Mutating a minibinder against ribonuclease VapC

The target is VapC from Pseudomonadota, a ribonuclease of bacterial toxin-antitoxin systems. Its binding site is a mostly helical surface where nonpolar side chains lie among polar and charged ones.

Target sequence (possibly a single domain): MAVLYLLDTNMVIYLQRGVPSVLQRLIAAGRQRVALPSLVVAELAYGVEKSTHQARNRQRLEQFLREIAVLPWTHQAMWHYAKHCHALRQKGQPIGQMDLLIASQALALDAVLVTNNTREFERIDGLKLENWAA

Starting binder, a helical protein of 83 residues: SEEISDEELFELLMELLKQLKEAIESGDTDIESIIKFVKDFFKKAQFSKEQAEFVIFLLEAIFGELREELEFLRKEIKKSFSQ

Backbone model:
């Protein structure tokens, strides 16, 4: 099975900035193996709403989304979310709810989550992580 | 079929990004000259169709201000390969 990569919000921003390590890893992975969680798209859309240049940034986001797959969060992630939410709370190590939803999707898809926030996500057992900004 | 390697593609992309950023920042280059430069670069680089489309995707992501021009170039590249 080909490896599926899910980019977090910061990786999309670094891609748009032309960060060389991110571009190199994206080329090596191949565009067809890279996707965005729908929740990441929601975060990007919120960034557009907050921005000074809303119309320009909306057009840029919409164009970007035409060329990269967006995958919905589905109920198949629900038990990954529930298990890890409970376990982390019992350890006194809560994680942001958005981050946990994204991680549960990656677990359900057996995907690699690409993020520079590896210390936060390392607390989730079984989650495959790569940092393309390193 | 000889495609350029991923490493060659990355190096060519970095060169293209550098030259394109310099042209935009100079302020002396109009949009038509920028698009001609990108077309000439693609011709010299001998990208496959998939590589050309991928490079255009990356340019569009990085240079949002050139999106219409790059979309036009994307359509031209698709025509040249469909023959």
């Amino acid at each position: 099975m080909a490896v599926l990569y899910l980019l977090d919000t910061n990786m999309v921003i670094y891609l748009q900035r032309g960060v060389p390590s991110v571009l190199q890893r994206l080329i090596a992975a191949g565009r067809q193996r890279v996707a965005l969680p729908s929740l990441v798209v929601a975060e990007l859309a919120y960034g557009v709403e907050k921005s000074t240049h809303q119309a320009r940034n909306r057009q840029r986001l919409e164009q970007f989304l035409r060329e990269i797959a967006v995958l919905p969060w589905t109920h198949q992630a629900m038990w990954h979310y529930a298990k890890h939410c409970h376990a982390l709370r019992q350890k006194g190590q809560p994680i942001g709810q958005m981050d946990l939803l994204i991680a549960s999707q990656a677990l359900a898809l057996d995907a690699v989550l690409v993020t520079n926030n590896t210390r936060e996500f390392e607390r989730i057992d079984g989650l495959k992580l790569e940092n393309w900004a390193a | 079929s000889e495609e350029i390697s991923d490493e060659e593609l990355f190096e060519l992309l970095m060169e293209l990004l550098k030259q394109l950023k310099e042209a935009i920042e100079s302020g002396d280059t109009d949009i038509e000259s920028i698009i001609k430069f990108v077309k000439d670069f693609f011709k010299k680089a001998q990208f496959s169709k998939e590589q050309a489309e991928f490079v255009i995707f990356l340019l569009e992501a990085i240079f949002g201000e050139l999106r219409e021009e790059l979309e036009f170039l994307r359509k031209e590249i698709k025509k040249s390969f469909s023959q």

All structures and effects on binding here are computed estimates, untested by experiment. Mutations always refer to the binder, and each variant is made from and compared with the best design so far.

Q: Binder F10, in helix 1, rests against target P20, Q24 and I27, while binder E60, in helix 3, hydrogen-bonds to target Q63. What does F10W/E60Q do?

A: Predicted affinity decreases sharply, and the starting design stays. W10 trades packing on target P20 for a hydrogen bond to its backbone, while Q60 preserves the old contacts. The larger ring may fit poorly, though neither mutation is tested alone.

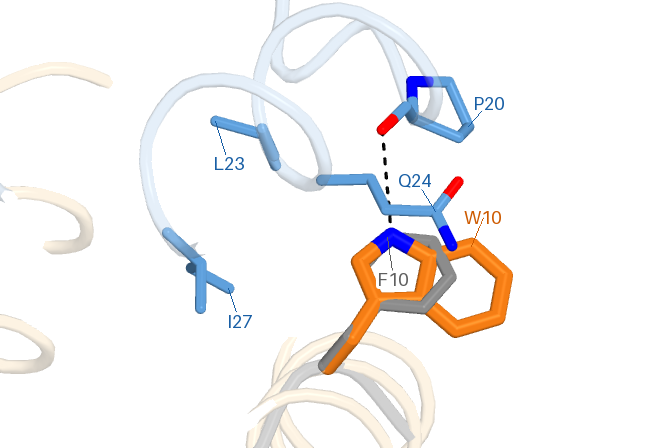
F10W beside target P20, L23, Q24 and I27, with the old side chain gray, the new one orange and target residues blue. These views use one predicted model apiece and draw its polar contacts as dashes; the text follows the consensus of the predictions, so the two can differ.

Q: Binder L9 touches target I27. Binder A61, in helix 3, meets target F64 and makes a backbone hydrogen bond to target R60. How does L9F/A61P fare?

A: It is a far poorer predicted binder and is dropped. The model cannot place it reliably, so its contacts are unknown. Proline lacks the backbone NH that a helix uses and may distort helix 3, although the bulkier F9 could also contribute.

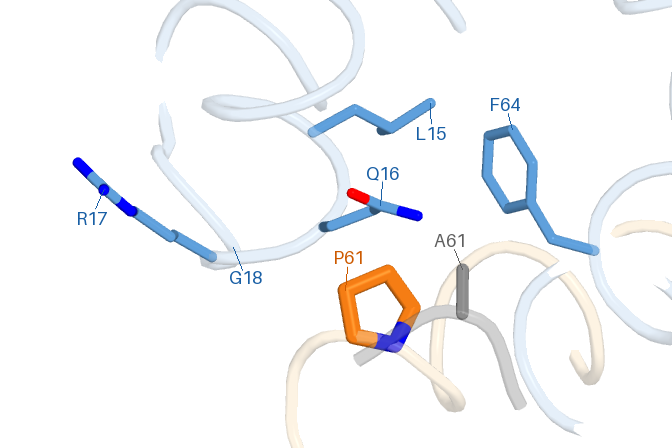
A61P with target L15, Q16, R17, G18 and F64.

Q: Binder E2, in a loop, has no lasting target contact. Binder R74, in helix 4, packs and forms a salt bridge with target E67, close to the positive target R31. What follows from E2K/R74K?

A: The variant is predicted to bind worse and is set aside. K74 keeps the salt bridge but not the packing, and binder R67 stops packing on target Q59. These small shifts do not clearly explain the decline.

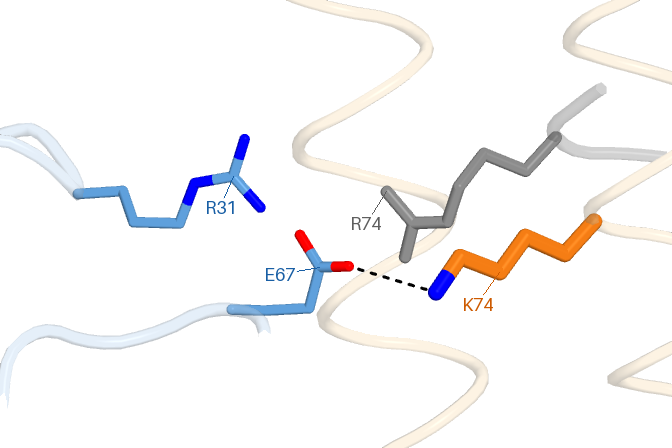
R74K with target R31 and E67.

Q: E60R/A61I replaces the binder's neighbors of target Q63 and F64, reversing a charge and enlarging a small side chain. What happens?

A: Predicted affinity holds about steady, so neither is adopted. R60 forms a salt bridge with target E67, and I61 reaches target L15, Q16, F64 and E67. Losses may offset these gains: binder F57 leaves target F64, and binder I62 leaves target Q16 and R60.

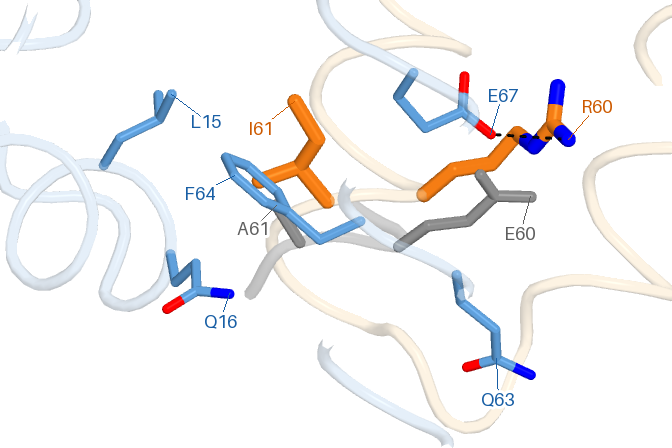
A61I and E60R with target L15, Q16, Q63, F64 and E67.

Q: In helix 1, binder F10 spans target P20, Q24 and I27, whereas binder L17 only grazes target L23. What about F10I/L17I?

A: It is much less likely to bind, by the model, and is discarded. I10 misses target P20, I17 remains marginal, and binder L13 loses target L23. Both replacements of F10 give up packing on that proline, suggesting that phenylalanine's flat ring suits this surface particularly well.

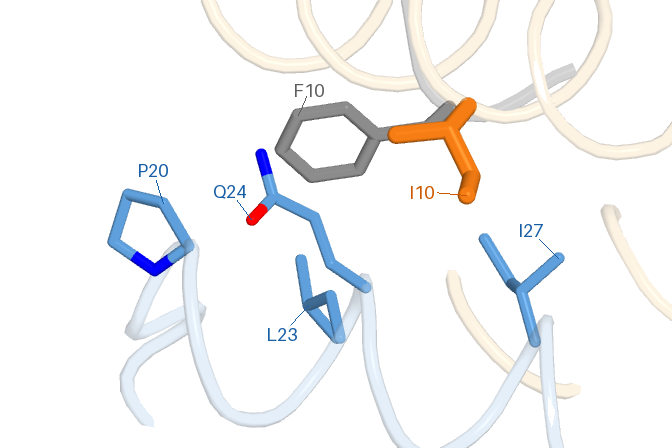
F10I with target P20, L23, Q24 and I27.

Q: Binder F57, in helix 3, lies against target R31, F64 and E67, and binder E60 bonds to target Q63. How does F57Q/E60D compare?

A: It is predicted to bind far worse and is not kept. No dependable bound structure emerges. Glutamine probably cannot replace a ring that covers both an aromatic partner and the carbon stems of charged residues, though the shorter D60 may share responsibility.

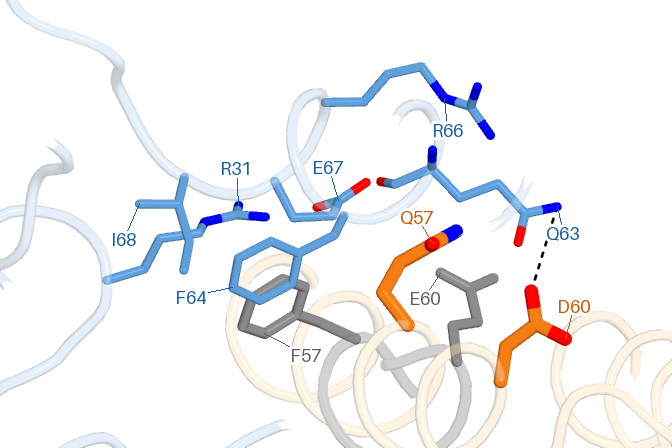
F57Q and E60D with target R31, Q63, F64, R66, E67 and I68.

Q: Binder L9 leans on target I27, and binder E53, in helix 3, just brushes target R31. What comes of L9M/E53Y?

A: Predicted binding is essentially unchanged, and the starting design remains. M9 still meets target I27, while Y53 hardly engages target R31. Flexible, nonpolar methionine appears to do leucine's job.

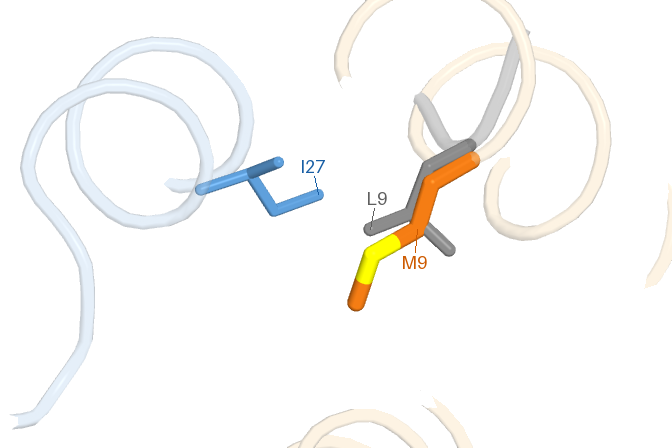
L9M with target I27.

Q: Binder L58, in helix 3, skims target L15, L23 and L26, and binder R74 pairs with target E67. What is the effect of L58I/R74D?

A: The variant is about as likely to bind, by the model, and is not adopted. I58 settles against target L23, D74 has no persistent contact, and binder F54 leaves target R31. Either the salt bridge matters little or the new packing compensates.

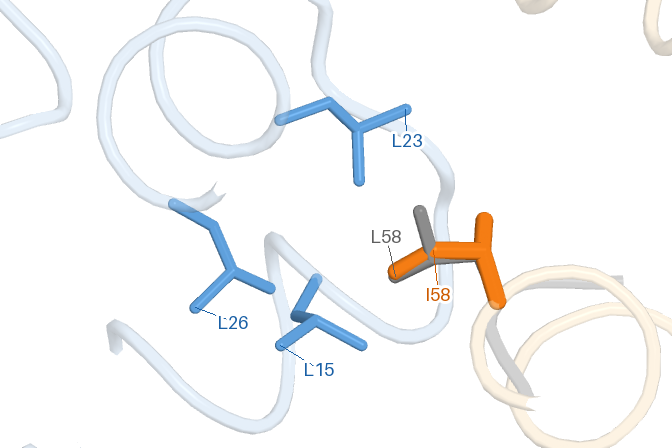
L58I with target L15, L23 and L26.

Q: Binder D6, early in helix 1, touches target I27. Binder G64, at the start of helix 4, scarcely reaches target R60. What does D6K/G64P do?

A: Predicted affinity increases, making this the best design so far. K6 packs on target I27 and A28 and hydrogen-bonds to the A28 backbone. P64 packs on target R60, although binder I62 loses its backbone bond to that residue. Lysine's reach probably helps, and proline, often comfortable at a helix start, may steady this one. Their shares cannot be separated.

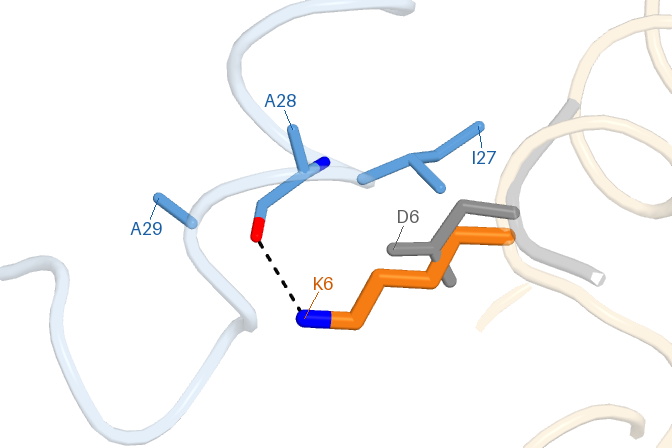
D6K with target I27, A28 and A29.

Q: Binder F54, in helix 3, contacts target L26, I27 and R31, while binder R67, in helix 4, now rests on target Q63. How does F54L/R67I fare?

A: It is a better predicted binder, and both mutations join D6K/G64P. L54 keeps target I27 and R31 but releases L26. I67 packs on target R60 as well as Q63. Replacing a positive side chain near that arginine with a nonpolar one plausibly helps, and leucine may fit more easily, but neither effect is isolated.

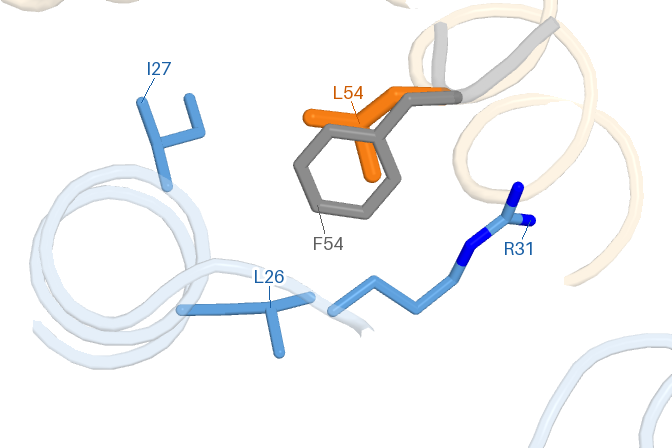
F54L with target L26, I27 and R31.

Q: Binder L17 lies at the fringe of target L23, and binder A61 sits against target F64. What does L17M/A61S bring?

A: Predicted affinity stays level, so neither is carried forward. M17 reaches target G18 and L23, and S61 keeps target F64 while making a backbone hydrogen bond to target R60. These additions apparently contribute little net benefit.

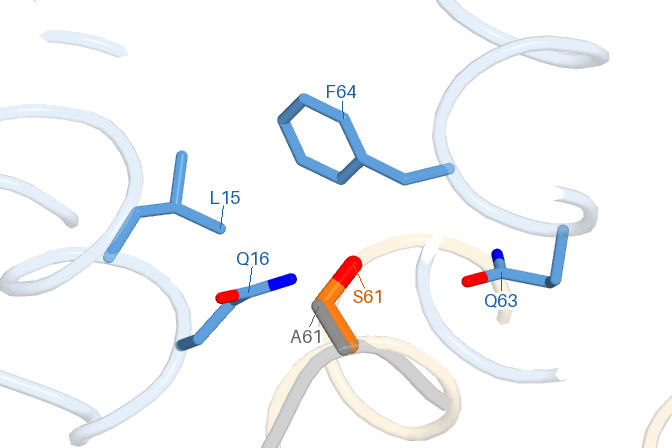
A61S with target L15, Q16, Q63 and F64.

Q: Binder L13, in helix 1, packs against target L23, and binder A61 against target F64. What happens with L13F/A61S?

A: It is a comparable predicted binder and is not retained. Both new residues keep those partners. Binder L58 gains target I27, but binder K6, M14 and L54 lose some packing. The ring seems to be accommodated through small adjustments nearby.

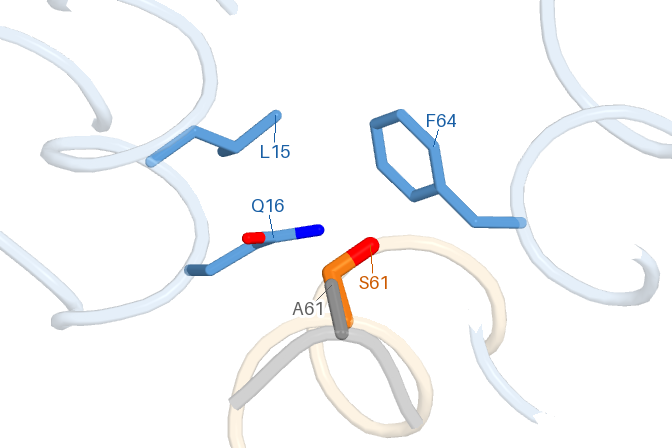
A61S with target L15, Q16 and F64.

Q: L13K/E65V changes the same binder neighbor of target L23, along with a helix 4 residue that has no regular target contact. What is the result?

A: The variant is far less likely to bind, by the model, and is dropped. Its placement on the target is uncertain. Leucine and phenylalanine both serve at position 13, so burying a charge against a target leucine is the likely problem, though V65 could also disturb its helix.

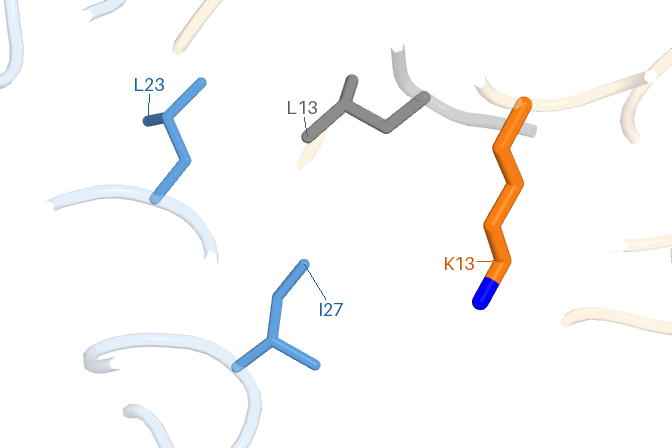
L13K with target L23 and I27, the variant overlaid on the earlier design's pose.

Q: Binder P64 rests on target R60, and binder R74 forms a salt bridge with target E67. How does P64G/R74K compare?

A: Predicted affinity decreases, so P64 and R74 stay. G64 hardly reaches target R60, although binder I62 regains its backbone bond there, and K74 keeps the salt bridge. Losing proline's packing and rigidity is a plausible cause, but R74K also appeared in an earlier decline.

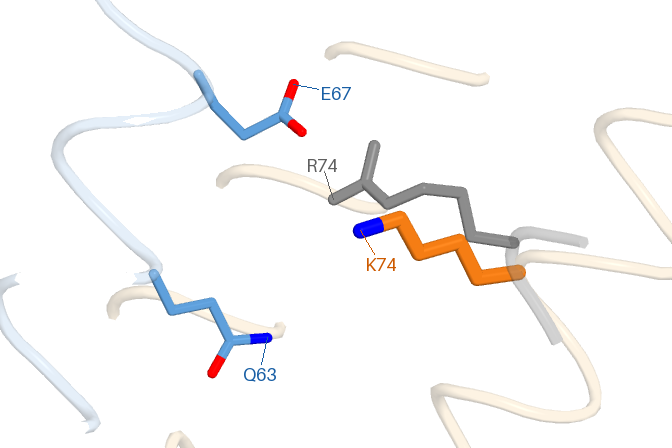
R74K with target Q63 and E67.

Q: Binder E60 hydrogen-bonds to target Q63, and binder A61 touches target F64. What does E60S/A61S do?

A: It is predicted to bind about equally well and is not adopted. S60 merely packs on target Q63, and binder E71 also loses its hydrogen bond to that glutamine. S61 exchanges target F64 for a backbone bond to target R60. The bonds to the glutamine look dispensable, perhaps because water can substitute.

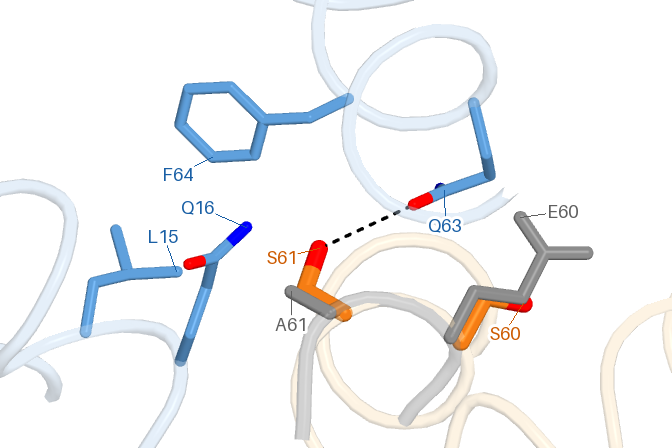
A61S and E60S with target L15, Q16, Q63 and F64.

Q: Binder S33, in helix 2, and binder F72, in helix 4, have no consistent target contacts. What follows from S33G/F72K?

A: Predicted affinity shows no real change, and neither is kept. Both positions remain off the interface, which probably explains the tolerance, although binder I67 slips from target R60.

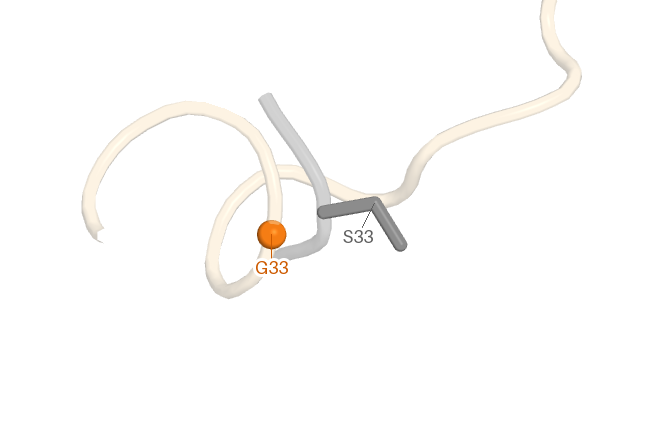
S33G, with no target residue near enough to draw.

Q: Binder M14, in helix 1, covers target P20 and L23, while binder E60 bonds to target Q63. How does M14Q/E60L fare?

A: It is a similar predicted binder and is set aside. Both new side chains only graze the target. Binder F57 gains target L26, while binder L54 and I67 lose target R31 and R60, respectively. Methionine's packing seems less critical than its position suggests.

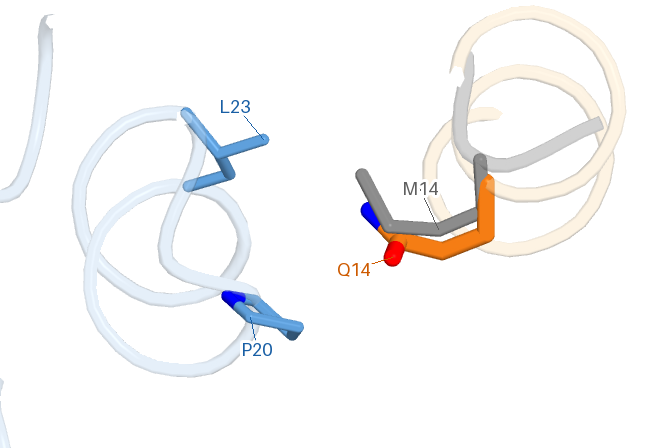
M14Q with target P20 and L23.

Q: E60A/A61S alters the binder's hydrogen-bond partner for target Q63 and its neighbor of target F64. What happens?

A: The variant is no more or less likely to bind, by the model, and is not taken up. A60 packs on target Q63, to which binder E71 again loses its bond. S61 keeps target F64, and the backbones of binder S61 and I62 bond to target R60. Such polar contacts appear to trade off at little cost.

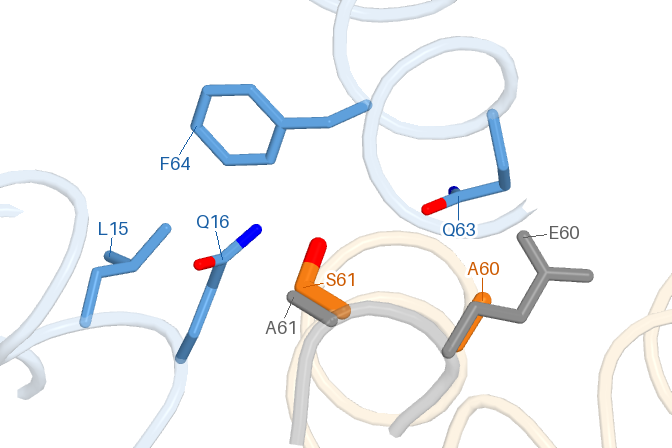
A61S and E60A with target L15, Q16, Q63 and F64.

The best design overall is D6K/F54L/G64P/R67I. It is a far better predicted binder than the start, with a confidently modeled interface.

Final sequence: SEEISKEELFELLMELLKQLKEAIESGDTDIESIIKFVKDFFKKAQFSKEQAELVIFLLEAIFPELIEELEFLRKEIKKSFSQ

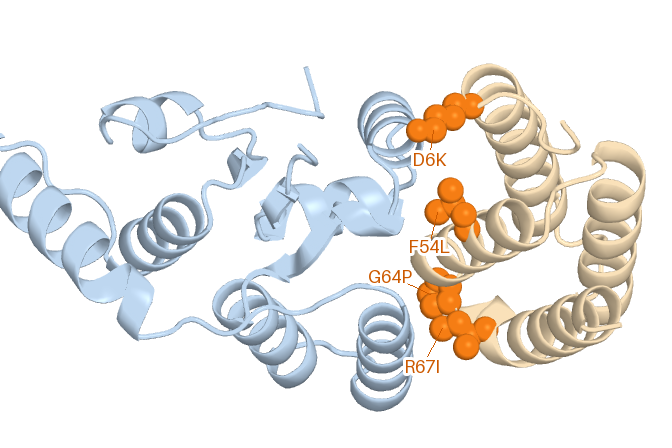
The final complex, with the target pale blue, the binder pale orange and side chains that differ from the start as orange spheres.

The predictions favor nonpolar coverage of target P20, L23 and I27 by binder helix 1, with phenylalanine at 10, leucine or phenylalanine at 13, and leucine or methionine at 9. On helix 3, they favor keeping binder F57 against target R31, F64, E67 and I68. The gains come in pairs: binder K6 reaching the target A28 backbone with binder P64 against target R60, then binder L54 against target I27 and R31 with binder I67 against target R60 and Q63. Binder position 60 accepts varied side chains, 61 accepts alanine, serine or isoleucine, and extra polar contacts there bring no evident gain.

Judging from paired mutations, the predictions argue against tryptophan or isoleucine at binder position 10, lysine at 13 or 74, glutamine at 57, and proline at 61 combined with phenylalanine at 9.